The target is endosialidase from Clostridia.

Target sequence: MPVVSELIRIEDDGTISFGNYELATKSKLQDFEYKGDLYKVKTFHEITKLERNGMFVYESVPGTAVNHFAVDDSEVTFAVEGNQDAQITVQLEDDREYEVFIDGIAVGGMTTNVSGKLVLSVELNEGVRTEIRIAGR

Starting minibinder: GASVILSGDPNNPIYRRYIARSLRMLEYYSENIFKESPEMQERLDAIIEEYKENPDDLSEVLQKGDDLVDEYEEELEAQQ

Co-folded model of the target and the binder:
């Protein structure tokens, strides 16, 4: 199931999954321990949001489900699913160029804003998993 | 092909819907979550007004609004 009924979980591959866009009211889970950090999730049909140690990591409007979210020094990868097209914002390094891949296909380069965020408008179809990779140049 | 539109192009319908939904969410915070707190309403309204004067990075504005909600909820919990 792409939606995460427990709001956030650690996957067998050591990545995390979070978000449940099927919820009618906003649900919050905080103080979720993962790799020495504390995570907070807020999610329902209008928004999905992830914070690490009180700092922005991911946001979608409207809500989404995110699976196998992985971050390293140079890239962020995840699968996303939702029942509506979504604006997705990801925290990265400020003033840095990244290349964006959707389902393995390069769709172009983007530079983060002064806050280090990168913004994508993504067409989503319910039941269709979209693979996103954002790789630093 | 790819099913993404890059950047916040104002002609992008996904971006336009995102703006409308985000502002509606902030209004909901002010009218419903903060209805018993004119102080919190005033702080949120100032954040919204700052965005309106310099429309940029609505995600940051929404984050500030969410942070105010968390702050208020923590204050209410501390009073119990």
């Amino acid at each position: 199931m792409p939606v995460v009924s427990e709001l956030i979980r650690i996957e067998d591959d050591g990545t995390i999954s979070f978000g449940n866009y099927e919820l009618a009211t906003k649900s919050k889970l905080q103080d979720f321990e993962y790799k020495g950090d504390l995570y907070k999730v807020k999610t329902f049909h209008e928004i999905t949001k992830l914070e690490r140690n009180g700092m922005f990591v991911y946001e979608s409007v409207p809500g989404t489900a995110v699976n196998h979210f992985a971050v390293d020094d140079s890239e962020v990868t995840f699968a996303v699913e939702g029942n509506q097209d979504a604006q997705i914002t990801v925290q990265l390094e400020d003033d840095r160029e990244y290349e964006v891949f959707i389902d393995g296909i390069a769709v172009g380069g983007m530079t983060t804003n002064v806050s280090g965020k990168l913004v994508l408008s993504v067409e989503l179809n319910e039941g269709v998993r979209t693979e996103i990779r954002i790789a630093g140049r | 092909g790819a099913s993404v539109i890059l950047s916040g192009d104002p002609n992008n319908p996904i971006y336009r819907r995102y703006i409308a939904r985000s502002l509606r969410m902030l209004e909901y915070y002010s009218e419903n979550i903060f209805k018993e707190s004119p102080e919190m309403q005033e702080r949120l309204d100032a954040i919204i007004e700052e965005y309106k004067e310099n429309p940029d990075d609505l995600s940051e504005v929404l984050q500030k609004g969410d942070d105010l909600v968390d702050e208020y909820e923590e204050e209410l919990e501390a009073q119990q």

Every structure and binding outcome here comes from prediction, and none has been measured.

## Mutant 1: Leu6 and two tyrosines

Once L6Y, Y15H and Y18I are introduced, the predicted interaction weakens sharply. In the starting binder, Leu6 on the strand rests against target Val107, Gly108 and Met110. On helix 1, Tyr18 covers target Val61 and Gln87, while Tyr15 only grazes the surface. The mutant cannot be placed reliably, so its new contacts are unknown, and the starting sequence remains the working design.

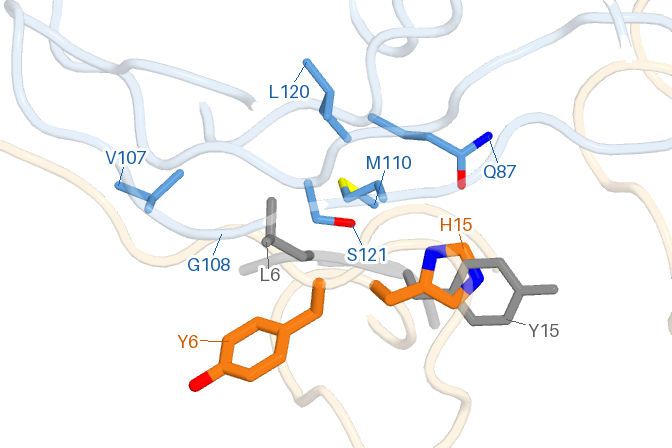
L6Y and Y15H near target Gln87, Val107 and Met110, with old side chains gray, new ones orange and target residues blue. These views use one predicted model apiece and draw its polar contacts as dashes; the discussion ignores those that don't recur across predictions.

## Mutant 2: Val4, Asn12 and Ser59

Swap in V4S, N12H and S59M and the binder is predicted to end up far weaker, with no dependable pose. Binder Val4 normally sits against target Ile102, Leu120 and Val122, a greasy patch that probably suits serine poorly. The hydrogen bonds from Asn12 and Ser59 to target Ser121 and Glu59 are also at risk.

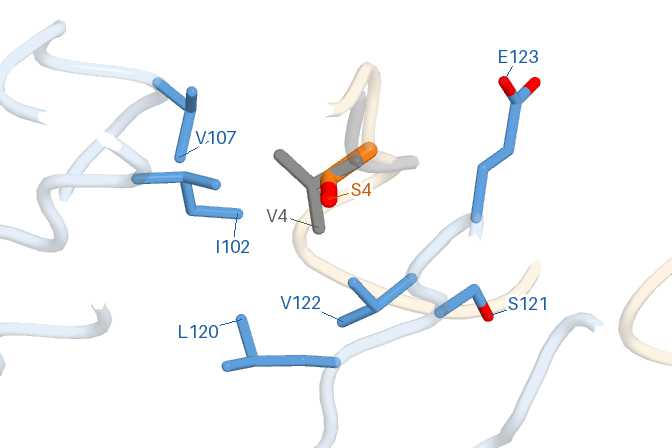
V4S beside target Ile102, Leu120 and Val122.

## Mutant 3: Ser7 and two acids

The computed verdict on S7I, E60L and D66Y is greatly reduced binding. Glu60 and Asp66, on the binder's helix 3, ordinarily pair with target Lys117 and Lys49. No credible complex emerges, but neither leucine nor tyrosine could keep those salt bridges.

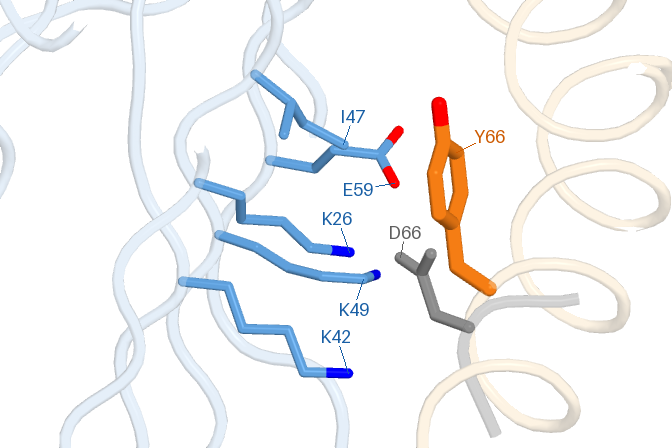
D66Y laid onto the working design's pose, near target Lys42, Ile47 and Lys49.

## Mutant 4: Tyr18, Arg21 and Asp66

The binder is changed by Y18L, R21N and D66E, and what follows is a severe predicted impairment, with the pose unresolved. Binder Arg21 normally lies across target Val61 and Pro62 and bonds to Glu46 and Gln84. Asparagine lacks both its reach and its charge, though losing the Tyr18 ring or lengthening Asp66 may matter as much.

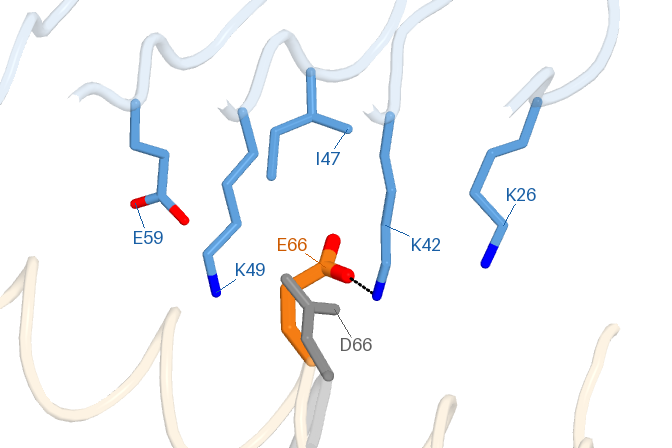
D66E among target Lys42, Lys49 and Glu59.

## Mutant 5: Exchanging arginines

In this binder, S3R, N12D, R17A and Q41R reduce predicted binding. Asp12 gives up the hydrogen bond to target Ser121, Ala17 loses the salt bridge to target Asp85, and position 41 stays out of contact. The pose shifts, with the backbone of binder residue 3 moving from target Glu123 to Ser121, formerly the partner of binder Ile5. The strand appears to have slipped out of register.

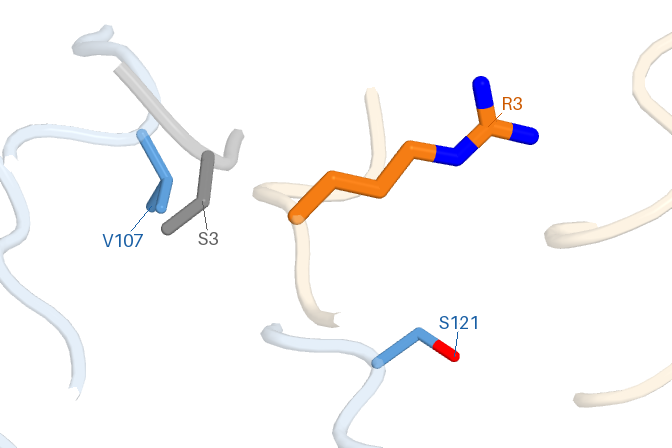
S3R near target Val107 and Ser121, with the old binder laid onto the new pose.

## Mutant 6: Along helix 3

For S59E, L62H and D67T, predicted affinity declines from that of the working design. Binder residue 59 trades its hydrogen bond with target Glu59 for a salt bridge to Lys117, and binder His62 takes over the abandoned partner. Thr67 removes an acid from beside target Glu51 but makes no lasting contact. Losses elsewhere, including binder Gln63's bond to that glutamate, may outweigh the gains.

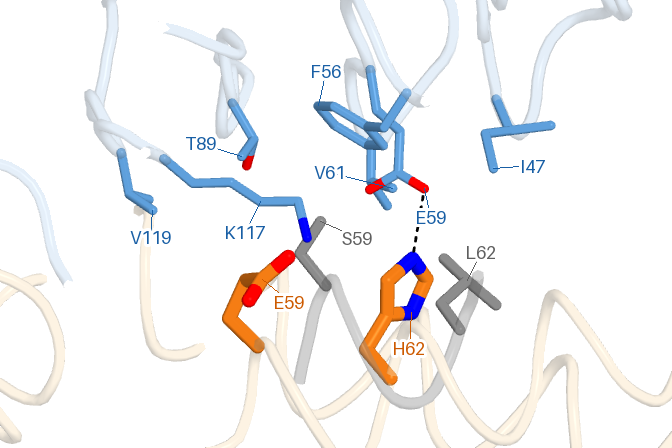
S59E and L62H near target Glu59, Val61 and Lys117.

## Mutant 7: Val4, Tyr18 and Asp70

Once V4F, Y18L and D70Q are introduced, the modelled interaction weakens greatly and has no settled geometry. Binder Asp70 normally pairs with target Lys28, Lys40 and Lys42, whose charge glutamine cannot balance. Phenylalanine may also crowd the Val4 site, and leucine offers target Val61 less surface than tyrosine.

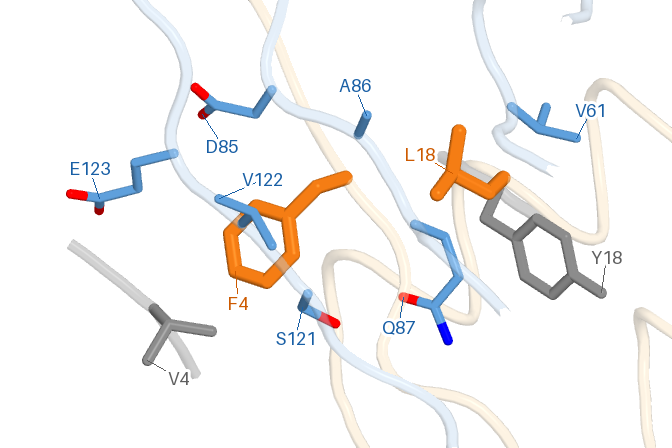
V4F and Y18L laid onto the working design's pose, near target Val61, Gln87 and Val122.

## Mutant 8: The strand, Asn12 and Arg21

Swap in V4I, I5L, N12S and R21E and the expected result is a much weaker binder. Ile4 moves to target Val107, Leu5 touches target Ser121 without the backbone hydrogen bond, and Ser12 only brushes that serine. Glu21 loses the arginine's network, although binder Arg24 picks up target Glu46. Either the disturbed strand or the charge reversal could be responsible.

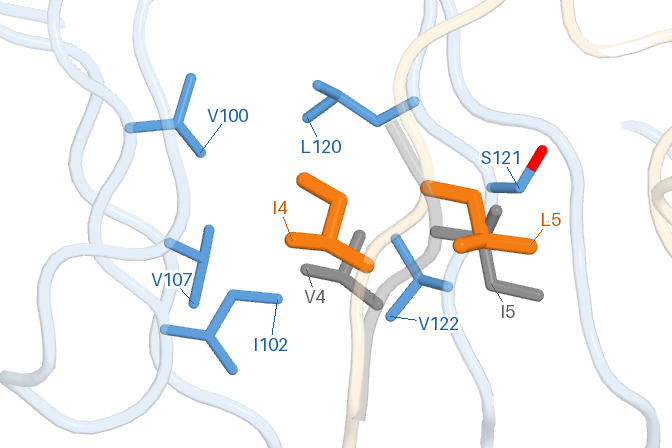
V4I and I5L beside target Ile102, Val107 and Ser121.

## Mutant 9: Leu6 and helix 1

The verdict on L6H, I14V, Y18N and M25Y is a large predicted loss of binding. The pose shifts, pairing the His6 backbone with target Val119 and pulling binder Val4 off target Ile102 and Val122. Val14 disengages, and Asn18 exchanges the tyrosine's packing for a hydrogen bond to target Ser121. Tyr25 spreads over target Phe44, Glu46, Ile47 and Val61, apparently without compensating.

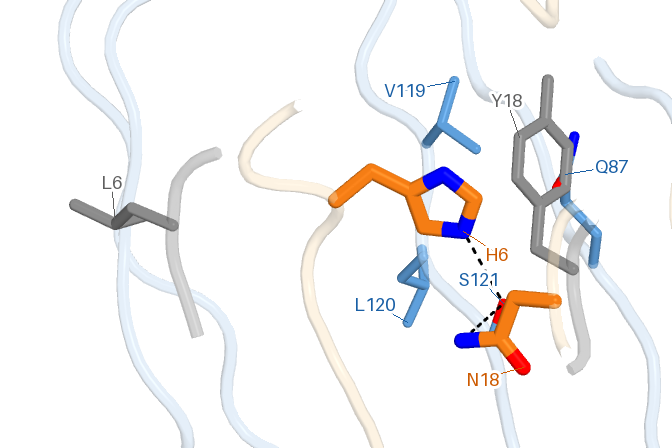
L6H and Y18N near target Val119 and Ser121, with the old binder laid onto the new pose.

## Mutant 10: The N-terminus and helix 3

The binder is changed by A2F, S3A, Q63E and D66Q, and predicted binding suffers badly, leaving no trustworthy pose. Binder Gln63 and Asp66 ordinarily share target Lys49, with Gln63 also bonding to target Glu51. Moving the negative charge from 66 to 63 plausibly sacrifices a salt bridge while setting acid against acid.

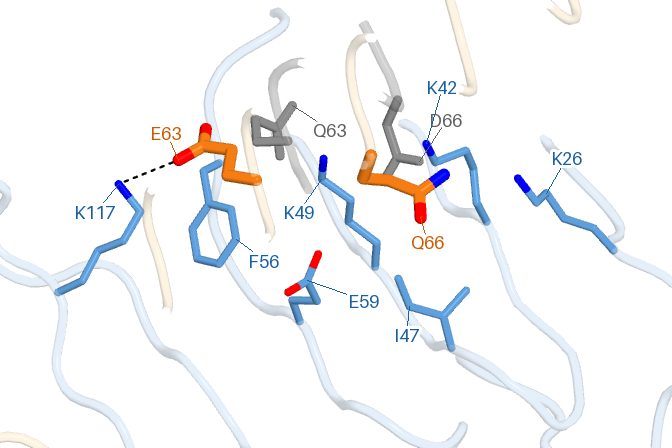
D66Q and Q63E near target Lys49, Phe56 and Glu59.

## Mutant 11: Charged helix residues

In this binder, R17P, R21V, E60F and E73Q sharply reduce computed binding. They remove the charges that pair with target Asp85, Glu46, Lys117 and Lys28, respectively, and proline may distort helix 1 as well. Without a reliable model of the complex, these effects cannot be separated.

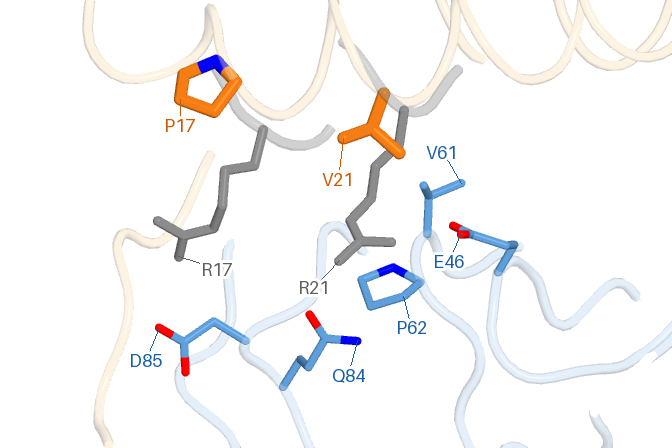
R21V and R17P laid onto the working design's pose, near target Glu46, Pro62 and Asp85.

## Mutant 12: Ser3, Val4, Tyr18 and Ser59

With S3F, V4H, Y18N and S59L, predicted affinity falls far below the working design's, and the binder's placement is uncertain. More polar side chains take over from Val4 and Tyr18, which probably undermines packing against target Ile102 and Val61. Leu59 also lacks a hydroxyl to offer target Glu59.

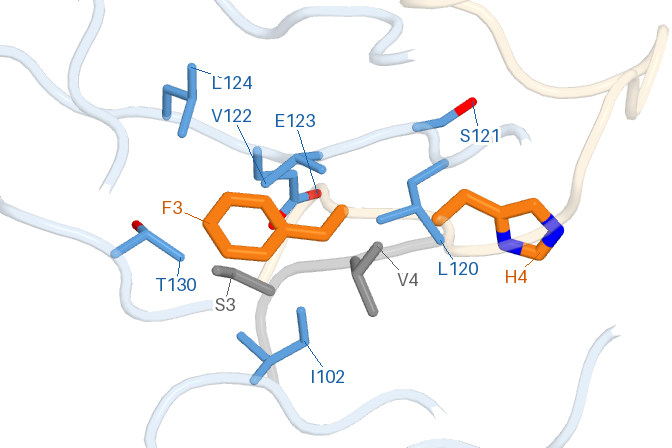
V4H and S3F laid onto the working design's pose, near target Ile102, Val122 and Glu123.

## Mutant 13: Ala2, Val4, Arg21 and Gln63

Once A2Y, V4F, R21L and Q63I are introduced, the predicted interaction becomes far weaker, with no convincing arrangement of the chains. Leu21 cannot form a salt bridge with target Glu46, nor can the Ile63 side chain hydrogen-bond to target Lys49 and Glu51. The new rings may also be too bulky around the strand.

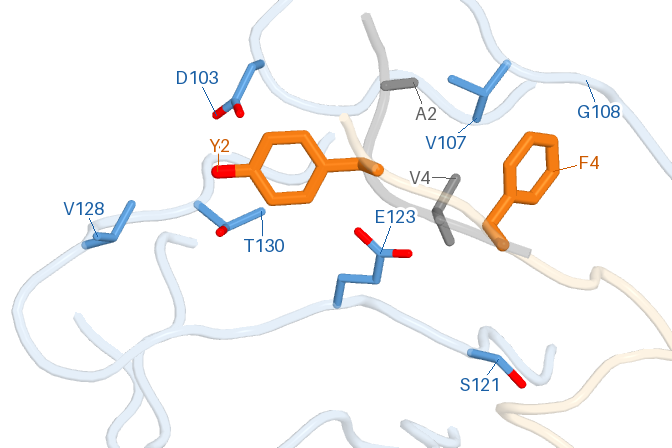
V4F and A2Y near target Val107, Glu123 and Thr130.

## Mutant 14: Ser7, Ile48, Gln63 and Asp67

Swap in S7G, I48V, Q63H and D67K and the binder is predicted to end up stronger. Where Asp67 faced a like charge, Lys67 forms a salt bridge with target Glu51 and bonds to the Gly54 backbone. His63 keeps the hydrogen bond to target Lys49 and adds packing against Phe56. Gly7 extends the backbone pairing to target Val119, perhaps through its flexibility, while Val48 makes no steady contact.

Some contacts go, including binder Asp70's salt bridge to target Lys28, and no single replacement can claim the gain. All four are carried forward in the working design.

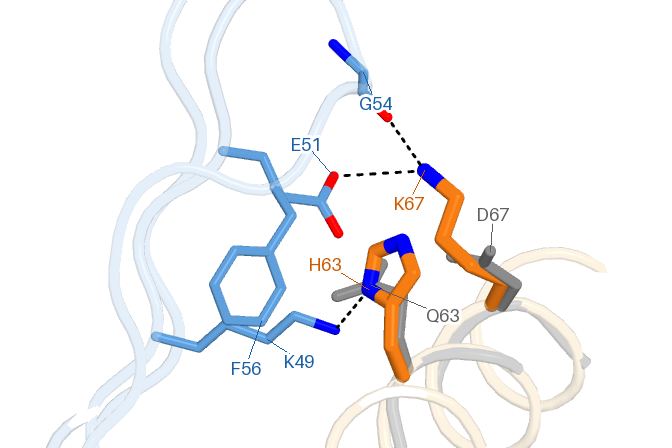
Q63H and D67K with target Lys49, Glu51, Gly54 and Phe56.

## Mutant 15: Tyr18, Lys67 and Val69

The computed verdict on Y18F, K67D and V69D is much poorer binding than the new working design's, with no clear pose. Asp67 presumably restores the repulsion with target Glu51. The starting binder docks with that aspartate, however, so the missing Tyr18 hydroxyl or the new charge at 69 probably contributes too.

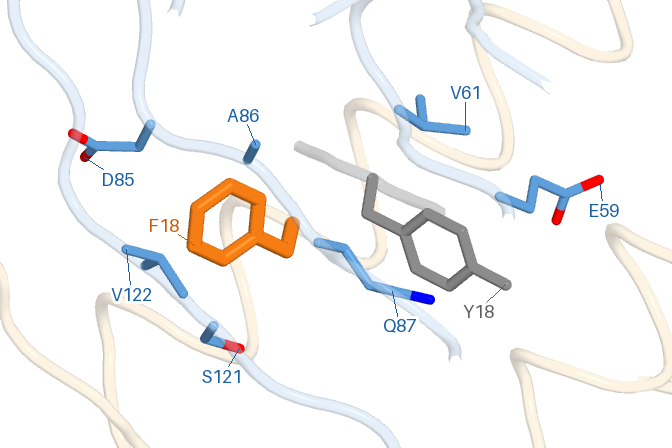
Y18F near target Glu59, Val61 and Gln87.

## Mutant 16: Ile14, Leu62 and Asp66

The binder is changed by I14F, L62F and D66T, and a steep drop in predicted binding follows. Phe62 settles against target Glu59 and Val61, but Phe14 loses the isoleucine's packing around target Asp85 and Ala86. Thr66 offers only hydrogen bonds where aspartate made salt bridges to target Lys42 and Lys49. The pose shifts and binder Ser3 and Ile5 lose their backbone pairing, which is probably costly.

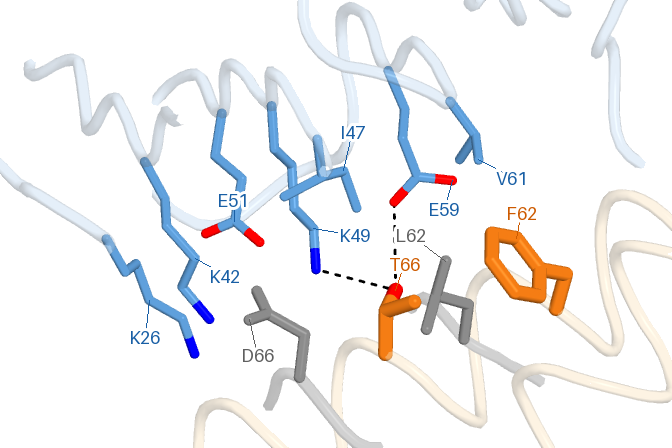
D66T and L62F near target Lys42, Lys49, Glu59 and Val61.

## Mutant 17: The N-terminus and Ile14

In this binder, A2P, S3R and I14Y boost predicted binding. Residue 2 moves from target Thr130 to lie against Ile102 and Glu123. Arg3 keeps its backbone pairing with target Glu123 and gains a salt bridge to Asp85, which binder Arg17 releases. Tyr14 leaves the isoleucine's site for target Pro62 and Gln84, hydrogen-bonding to the latter.

S3R also appears in mutant 5, where the strand slips, so its value seems to depend on the surrounding sequence. All three replacements join the working design.

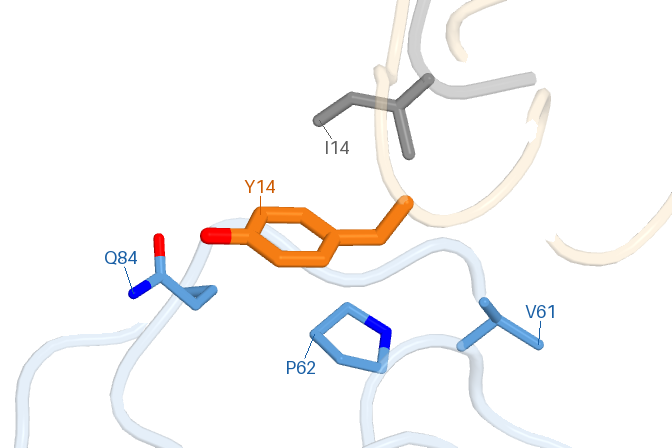
I14Y near target Val61, Pro62 and Gln84, with the old binder laid onto the new pose.

## Mutant 18: Arg3, Asp9, Glu60 and Lys67

For R3M, D9N, E60D and K67M, predicted affinity declines steeply from the working design's. Asn9 and Asp60 preserve their predecessors' contacts. Met3 keeps the backbone bonds but loses the salt bridge to target Asp85, and Met67 leans on target Met55 instead of pairing with Glu51. The lost charge pairs are the likeliest cause, and the replacements are not kept.

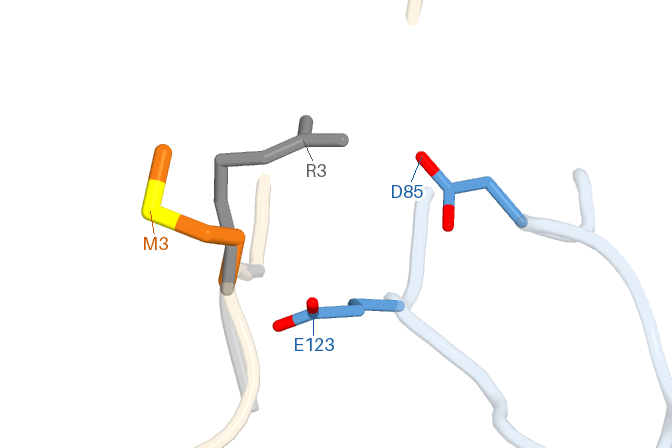
R3M beside target Asp85 and Glu123.

## What this target wants

The best design is mutant 17, which carries A2P, S3R, S7G, I14Y, I48V, Q63H and D67K and is predicted to bind far better than the start.

Final sequence: GPRVILGGDPNNPYYRRYIARSLRMLEYYSENIFKESPEMQERLDAIVEEYKENPDDLSEVLHKGDKLVDEYEEELEAQQ

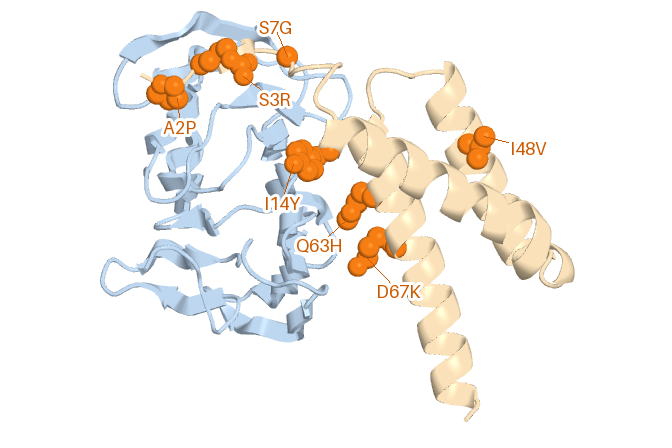
The whole final complex, with the target pale blue, the binder pale orange and side chains that differ from the start as orange spheres.

The predictions favor a binder strand held in register, with the backbones of residues 3, 5 and 7 paired to target Glu123, Ser121 and Val119. Modest hydrophobic side chains, Pro2, Val4 and Leu6, cover the target patch around Ile102, Val107 and Met110. Arginine at 3 reaches target Asp85, and glycine suits position 7.

On helix 1 they favor tyrosines at 14, 15 and 18, which spread over target Val61, Pro62 and nearby polar residues, and arginine at 21 for target Glu46. Helix 3 does best with complementary charges: acids at 60, 66 and 70 face target Lys117, Lys49 and Lys40, and lysine at 67 faces target Glu51. Histidine at 63 both bonds to target Lys49 and rests against Phe56.

The predictions argue against bulky or polar residues at 4 and 6, an acid facing target Glu51, and trading salt bridges for hydrophobic contact. Every mutant that alters binder Val4, Leu6, Tyr18, Arg21 or Asp66 fares far worse, even with a conservative replacement. Since none is altered alone, the importance of each remains an inference.